Nanobody designs against Desulfurella MoaD

The target was the molybdenum cofactor biosynthesis protein MoaD from Desulfurella, a member of a family of small sulfur carriers. The modelled site spanned a strand edge and neighbouring helices.

Target sequence: MIIRFYSTLREKVGKSVEINKDQVDIKSLIELLGIKDYIVDNNNLVIGTMILVNGKNILHINGLGTIVKNNDSVDFFPPAAGG

Starting nanobody (VHH): QVQLVESGGGLVQAGGSLRLSCAASGRTSGFDSYAWFRQAPGKEREFVAAVNKDGDTLYADSVKGRFTISRDNAKNTVFLQMNSLKPEDTAVYYCAAEYPNRLSIIEESYDYWGQGTQVTVSS

Modelled complex:
Amino acid sequence: MIIRFYSTLREKVGKSVEINKDQVDIKSLIELLGIKDYIVDNNNLVIGTMILVNGKNILHINGLGTIVKNNDSVDFFPPAAGG
Amino acid sequence: QVQLVESGGGLVQAGGSLRLSCAASGRTSGFDSYAWFRQAPGKEREFVAAVNKDGDTLYADSVKGRFTISRDNAKNTVFLQMNSLKPEDTAVYYCAAEYPNRLSIIEESYDYWGQGTQVTVSS
């Protein structure tokens, strides 16, 4: 699966990475990549964070429980840094 | 007490290959997670590849398909096979390790670092 990072997260970790994994949920993926401190607060996404799986917002799928499969793409949009 | 030692760096022509090794020694039974980072002259250190205890791997887009990370748990050693090398791959390569079992792309996650090994790719 390919993971893309945007805005301030891209500046910290680069444009994208590729992981070879059959499947993973979004919560586990965030912890696996070590990015939890940038986008999660008290077990919830920081307000303004958007996460897409194959272009669809996870809030319209299963939230942090959304399953990502090996051929999927994930896009992480962190909260806007104010303008 | 815990030491990471890189080896296998050197000078190679573009299109060539190198294999880096990193051995963990000291008072440890090994780490759950290893990664390679690199730092080119005048640039910040960047993520290259990671491998965890389960054998899952993660690659930066710039190296996918050319580099392969692997580990030998019996020897507490991590490897980076670098194929199809480009001048842009010229950097000091650092081995990193941590106890949590993950594929962190964040350099601050790693508590243990090697001294680095130079890789120079000539055109």
């Amino acid at each position: 699966m390919i993971i893309r990072f945007y805005s301030t997260l891209r500046e910290k970790v680069g444009k994208s990475v590729e992981i070879n994994k059959d499947q993973v949920d979004i919560k586990s993926l965030i912890e696996l990549l070590g990015i939890k401190d940038y986008i999660v607060d008290n077990n919830n996404l920081v307000i303004g964070t958007m996460i897409l799986v194959n272009g669809k917002n996870i809030l319209h799928i299963n939230g942090l429980g959304t399953i990502v499969k090996n051929n999927d793409s994930v896009d992480f949009f962190p909260p806007a840094a104010g303008g | 007490q815990v030491q990471l030692v890189e080896s296998g760096g050197g000078l190679v022509q573009a299109g060539g290959s190198l294999r880096l090794s990193c051995a963990a020694s000291g008072r440890t039974s090994g780490f759950d997670s290893y990664a390679w980072f690199r730092q080119a002259p005048g640039k910040e250190r960047e993520f290259v590849a990671a491998v965890n205890k389960d054998g899952d791997t993660l690659y930066a887009d710039s190296v996918k398909g050319r580099f392969t990370i692997s580990r030998d748990n019996a020897k507490n050693t991590v490897f980076l096979q670098m194929n199809s090398l480009k001048p842009e791959d010229t950097a000091v390569y650092y081995c990193a390790a941590e106890y949590p079992n993950r594929l962190s792309i964040i350099e601050e996650s790693y508590d243990y670092w090697g001294q680095g090994t130079q890789v120079t790719v000539s055109s």

All structures and binding outcomes here were computed, not measured. Numbering is sequential along each chain, without an antibody numbering scheme.

The starting binder's CDR2 and nearby framework lay along the target's Ser16 to Lys21 stretch, while CDR3 met the helical region around target Val13, Leu32 and Ile35. Each design made substitutions in the parent sequence, meaning the best binder up to that point.

1. Due to I106Y in CDR3, the predicted interaction was severely undermined. Binder Ile106 had rested against target Lys12, Ile35 and Tyr38, whereas tyrosine gave no reliable model of the complex. The ring may have been too bulky for this spot.

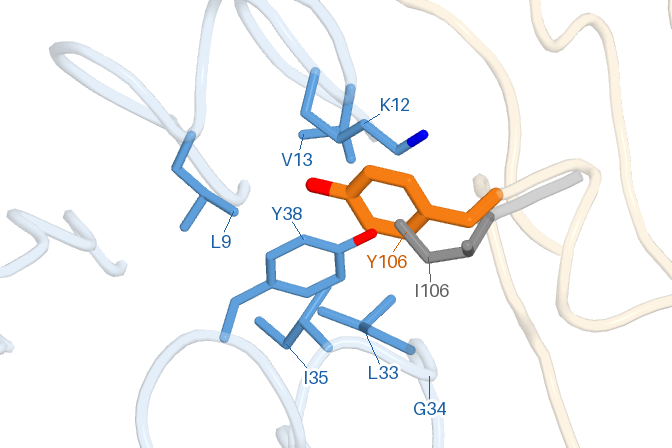
I106Y laid onto the parent's pose near target Lys12, Ile35 and Tyr38, with the old side chain gray, the new one orange and target residues blue. Dashes in these pictures mark polar contacts in a single prediction; the description keeps to bonds found in a majority of the models.

2. R102L was tried in CDR3, and modelled binding dropped sharply. The binder's arginine had lain against target Leu32, yet leucine, an apparently natural partner, left the docking uncertain. Arginine's length or charged tip may have mattered.

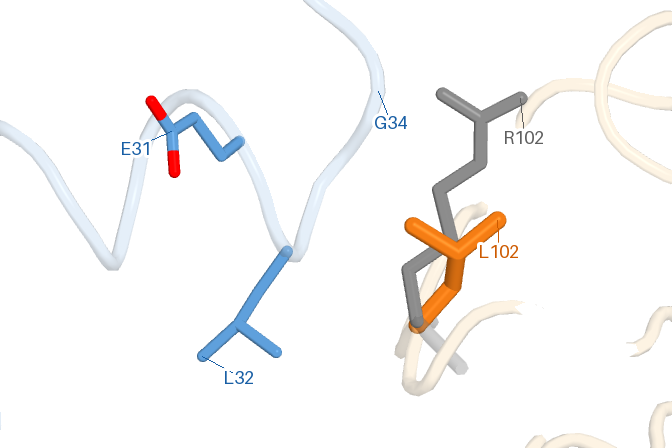
R102L beside target Glu31, Leu32 and Gly34.

3. Predicted affinity after I105L in CDR3 stood above that of the parent sequence. Leucine kept the contacts with target Phe5 and Val13 and the backbone hydrogen bond to Leu33, and traded Ile35 for packing on Val17 and Leu33. Branching farther from the backbone probably suited this hydrophobic pocket. Although binder Leu58 lost contact with target Glu18, and binder Ser104 its backbone bond to target Leu32, I105L was carried forward.

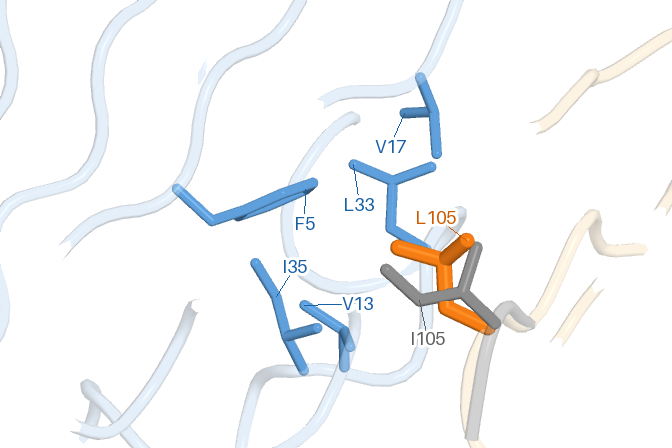
I105L among target Phe5, Val13, Val17, Leu33 and Ile35.

4. Once S104F and L105I were introduced, the nanobody became a much weaker binder in prediction. Binder Phe104 lay on target Gly34, which serine had only grazed, while the restored Ile105 lost target Val17. New contacts elsewhere, from binder Arg102 to the target Glu31 backbone and binder Ile106 to target Val13, did not compensate. Undoing I105L probably explained part of the loss.

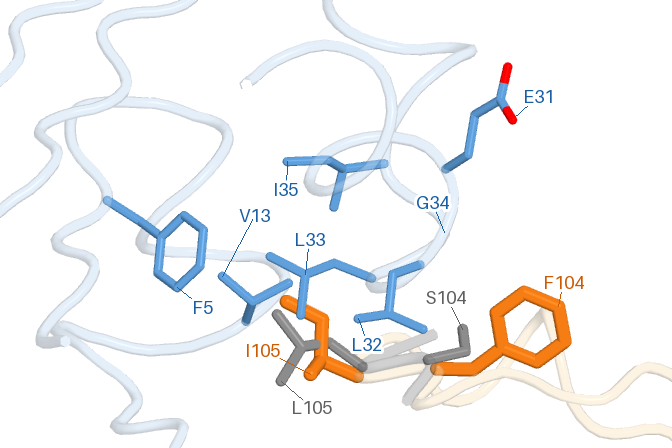
S104F and L105I with target Phe5, Val13, Leu33 and Gly34.

5. With L105F in place, the binder was predicted to fall far short of the parent sequence. Leucine had nestled among target Phe5, Val13, Val17 and Leu33, but phenylalanine yielded no dependable pose. The pocket probably could not accept a rigid ring.

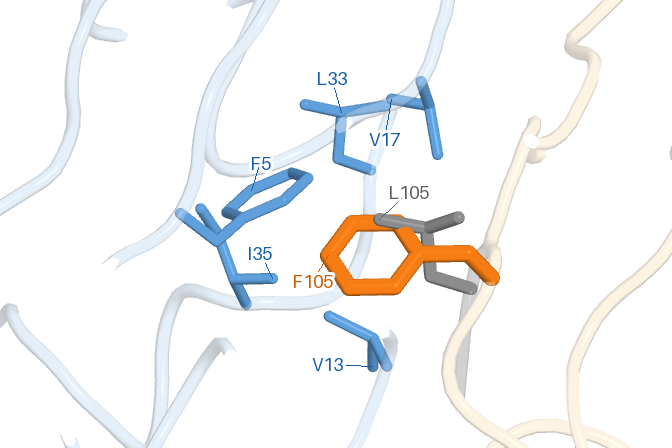
L105F among target Phe5, Val13, Val17 and Leu33.

6. For L103W with L105V, computed binding was much worse than the parent's. Binder Leu103 had touched target Ile19 and Leu32 and hydrogen-bonded to the Leu32 backbone; now the complex could not be placed with confidence. Tryptophan may have crowded that surface, or valine underfilled the neighbouring pocket.

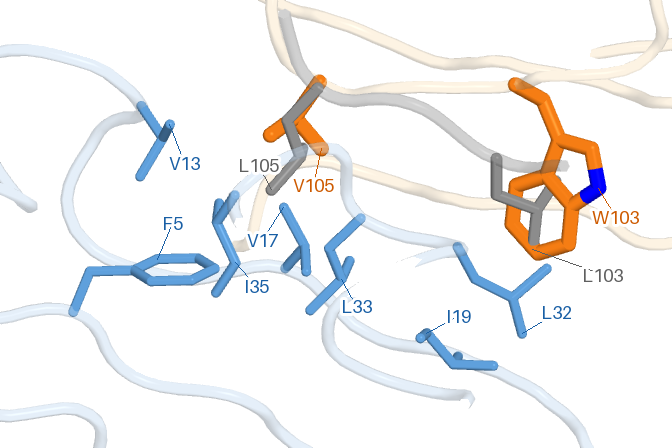
L103W and L105V with target Phe5, Val13, Ile19 and Leu32.

7. Due to N52H and L58M in CDR2, the modelled interaction was greatly weakened. Binder Asn52 had only brushed target Leu32, while binder Leu58 had covered target Val17, Ile19 and Leu33. No convincing pose remained, and neither substitution could be blamed individually.

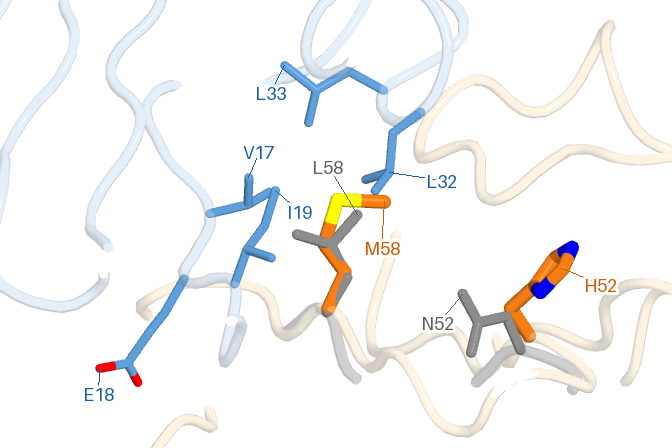
N52H and L58M near target Val17, Ile19, Leu32 and Leu33.

8. R102V was tried, and binding fell steeply in the model. As with leucine, replacing the binder arginine that lay on target Leu32 left no trustworthy complex. A shorter, purely hydrophobic side chain seemed an inadequate replacement.

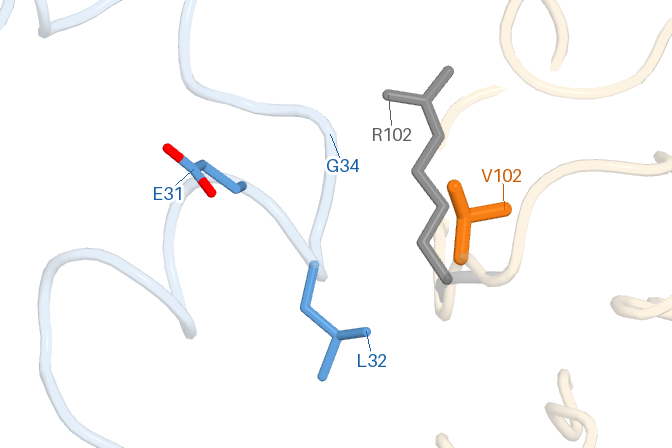
R102V beside target Glu31, Leu32 and Gly34.

9. Expected affinity after N52H and T57N stood far below that of the parent sequence. Binder Thr57 had made a backbone hydrogen bond with target Asn20, and the variant had no well-defined pose. Threonine favors extended strands more than asparagine does, which may have mattered, but N52H was also suspect, being shared with design 7.

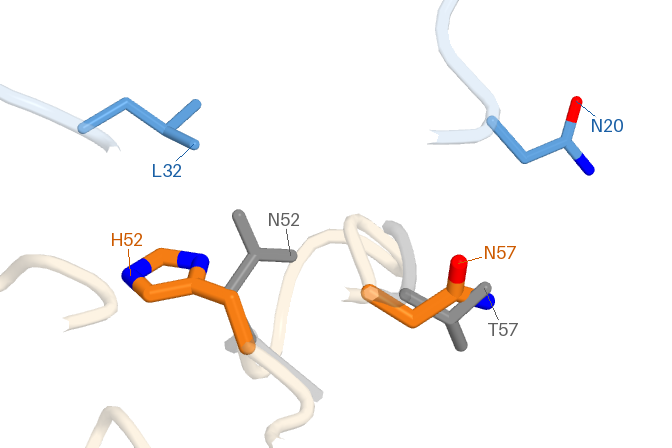
N52H and T57N near target Asn20 and Leu32.

10. Once I106P and S109E were introduced in CDR3, the nanobody became a tighter binder in prediction. Proline kept target Gly34, Ile35 and Tyr38 and exchanged Lys12 for Val13, perhaps also stiffening the loop. Binder Glu109 sat near the like-charged target Asp37, where serine had made no steady contact, and binder Glu108 lost its salt bridge to target Lys12. Proline seemed the likelier source of the gain, though it was not tested alone. Both substitutions were carried forward.

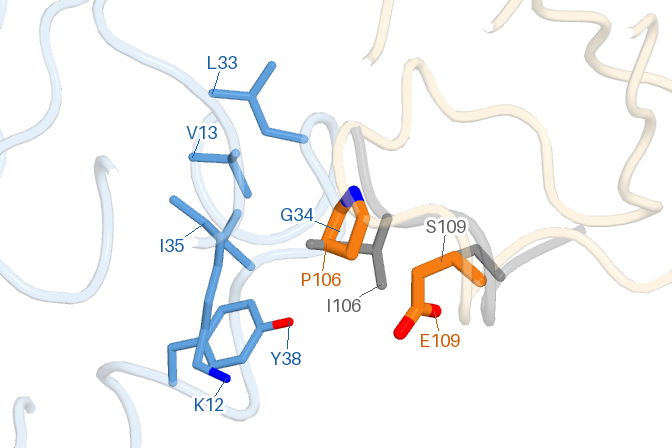
I106P and S109E, shown with target Lys12, Val13, Ile35 and Tyr38.

11. With Y59D in CDR2, the binder was predicted to underperform the parent sequence. The backbone hydrogen bond to target Glu18 survived, so the contacts did not explain the loss. A negative charge near that glutamate may have been unfavorable.

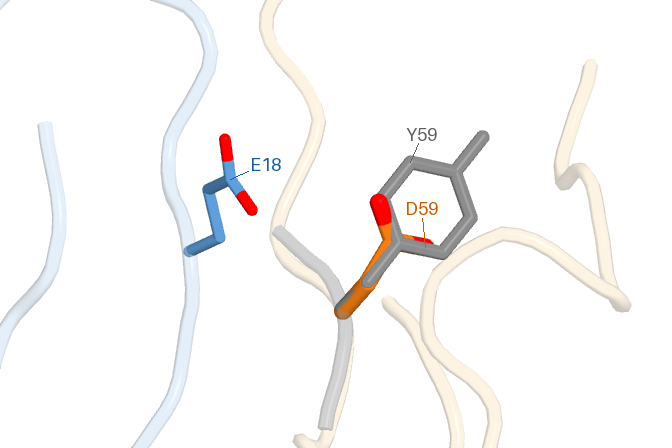
Y59D beside target Glu18.

12. For S104T, computed binding was far worse than the parent's. Serine and threonine both only skimmed target Leu32, Leu33 and Gly34, leaving no contact change to account for it. The extra methyl group may have strained the binder's loop.

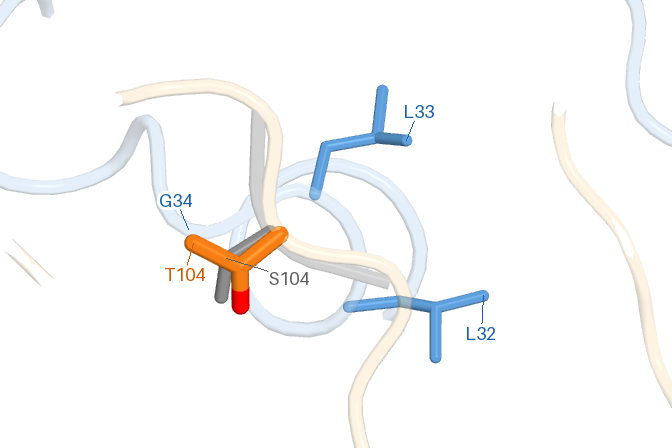
S104T beside target Leu32, Leu33 and Gly34.

13. Due to L58F and P106R, the predicted interaction was badly undermined. Larger side chains replaced binder Leu58, which had lain on target Val17, Ile19 and Leu33, and binder Pro106, which had lain on target Val13, Gly34, Ile35 and Tyr38. No credible pose emerged, and either could have overfilled its site.

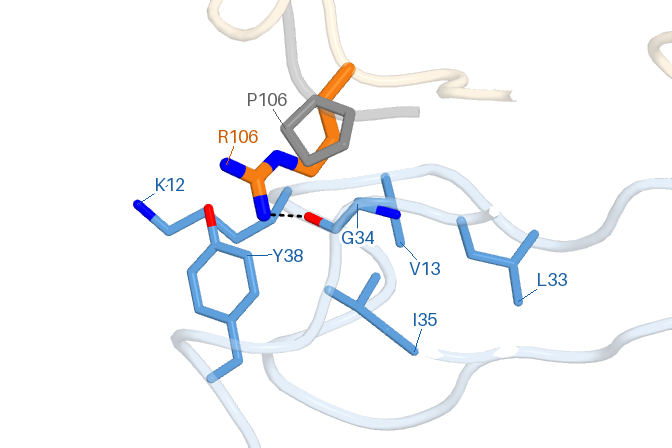
P106R near target Lys12, Val13, Ile35 and Tyr38.

14. Y59P was tried with P106A, and modelled binding dropped heavily. The docking became unreliable. Proline lacks an amide hydrogen and could have disrupted the binder's backbone pairing with target Glu18, while alanine offered less surface to target Ile35 and Tyr38. The two effects were not separated.

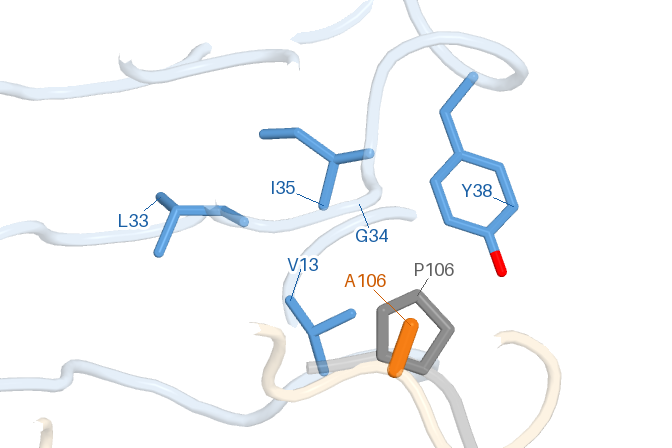
P106A laid onto the parent's pose near target Val13, Ile35 and Tyr38.

15. Predicted affinity after L58R stood well below that of the parent sequence, a large loss. Leucine had covered target Val17, Ile19 and Leu33, and arginine produced no secure pose. A long, charged side chain probably suited this nonpolar patch poorly.

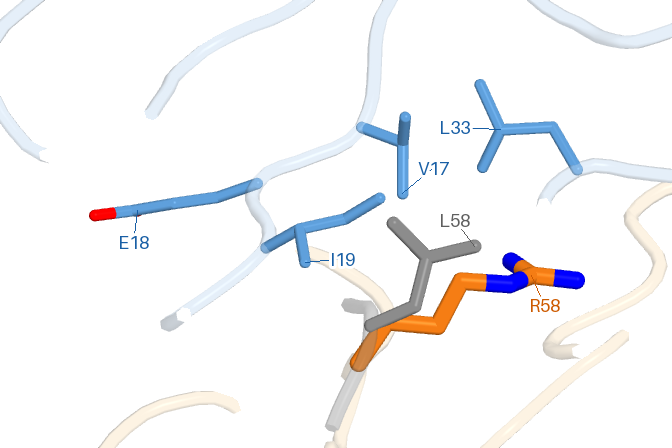
L58R near target Val17, Glu18, Ile19 and Leu33.

16. Once G55L and L58V were introduced in CDR2, the nanobody was predicted to bind more tightly. Binder position 55 made no steady target contact before or after. Valine kept target Val17 and Ile19 but gave up Leu33, and binder Leu103 lost target Ile19. These reduced contacts did not explain the gain; valine's preference for strands may have helped, but its effect was not isolated. Both substitutions were kept.

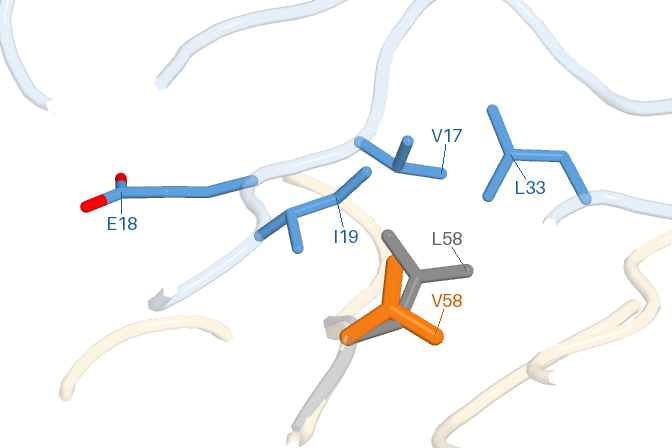
L58V near target Val17, Glu18, Ile19 and Leu33.

Design 16 was the best overall, carrying G55L, L58V, I105L, I106P and S109E. It had a confidently modelled interface and was predicted to bind far better than the starting nanobody.

Final sequence: QVQLVESGGGLVQAGGSLRLSCAASGRTSGFDSYAWFRQAPGKEREFVAAVNKDLDTVYADSVKGRFTISRDNAKNTVFLQMNSLKPEDTAVYYCAAEYPNRLSLPEEEYDYWGQGTQVTVSS

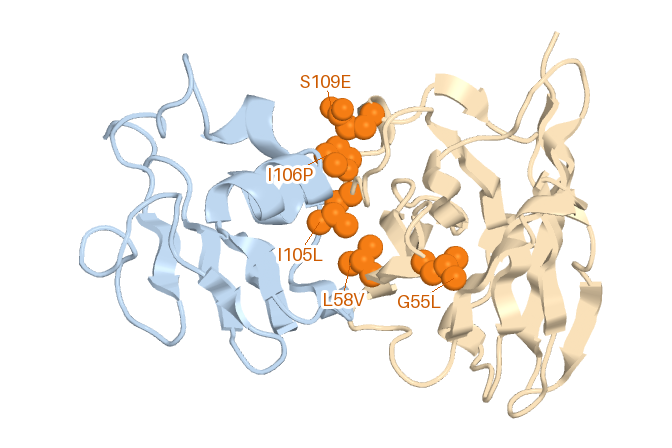
The final complex, with the target pale blue, the binder pale orange and side chains differing from the start as orange spheres.

The predictions favored a binder that paired with the target's strand edge, through backbone hydrogen bonds from binder Thr57, Tyr59 and Asp61 to target Asn20, Glu18 and Ser16. Salt bridges from binder Asp56 to target Lys21 and binder Lys64 to target Glu18 flanked this pairing. Binder Phe47 and a compact aliphatic residue at position 58 covered target Val17, with the latter also reaching Ile19.

In CDR3, they favored Arg102 and Leu103 against target Leu32, serine at 104, leucine at 105 in the pocket of target Phe5, Val13, Val17 and Leu33, and proline at 106 (tested alongside Glu109) against target Ile35 and Tyr38. They disfavored aromatic rings at binder positions 105 and 106, leucine or valine at 102, even slight enlargement at 104, arginine at 58 and aspartate at 59.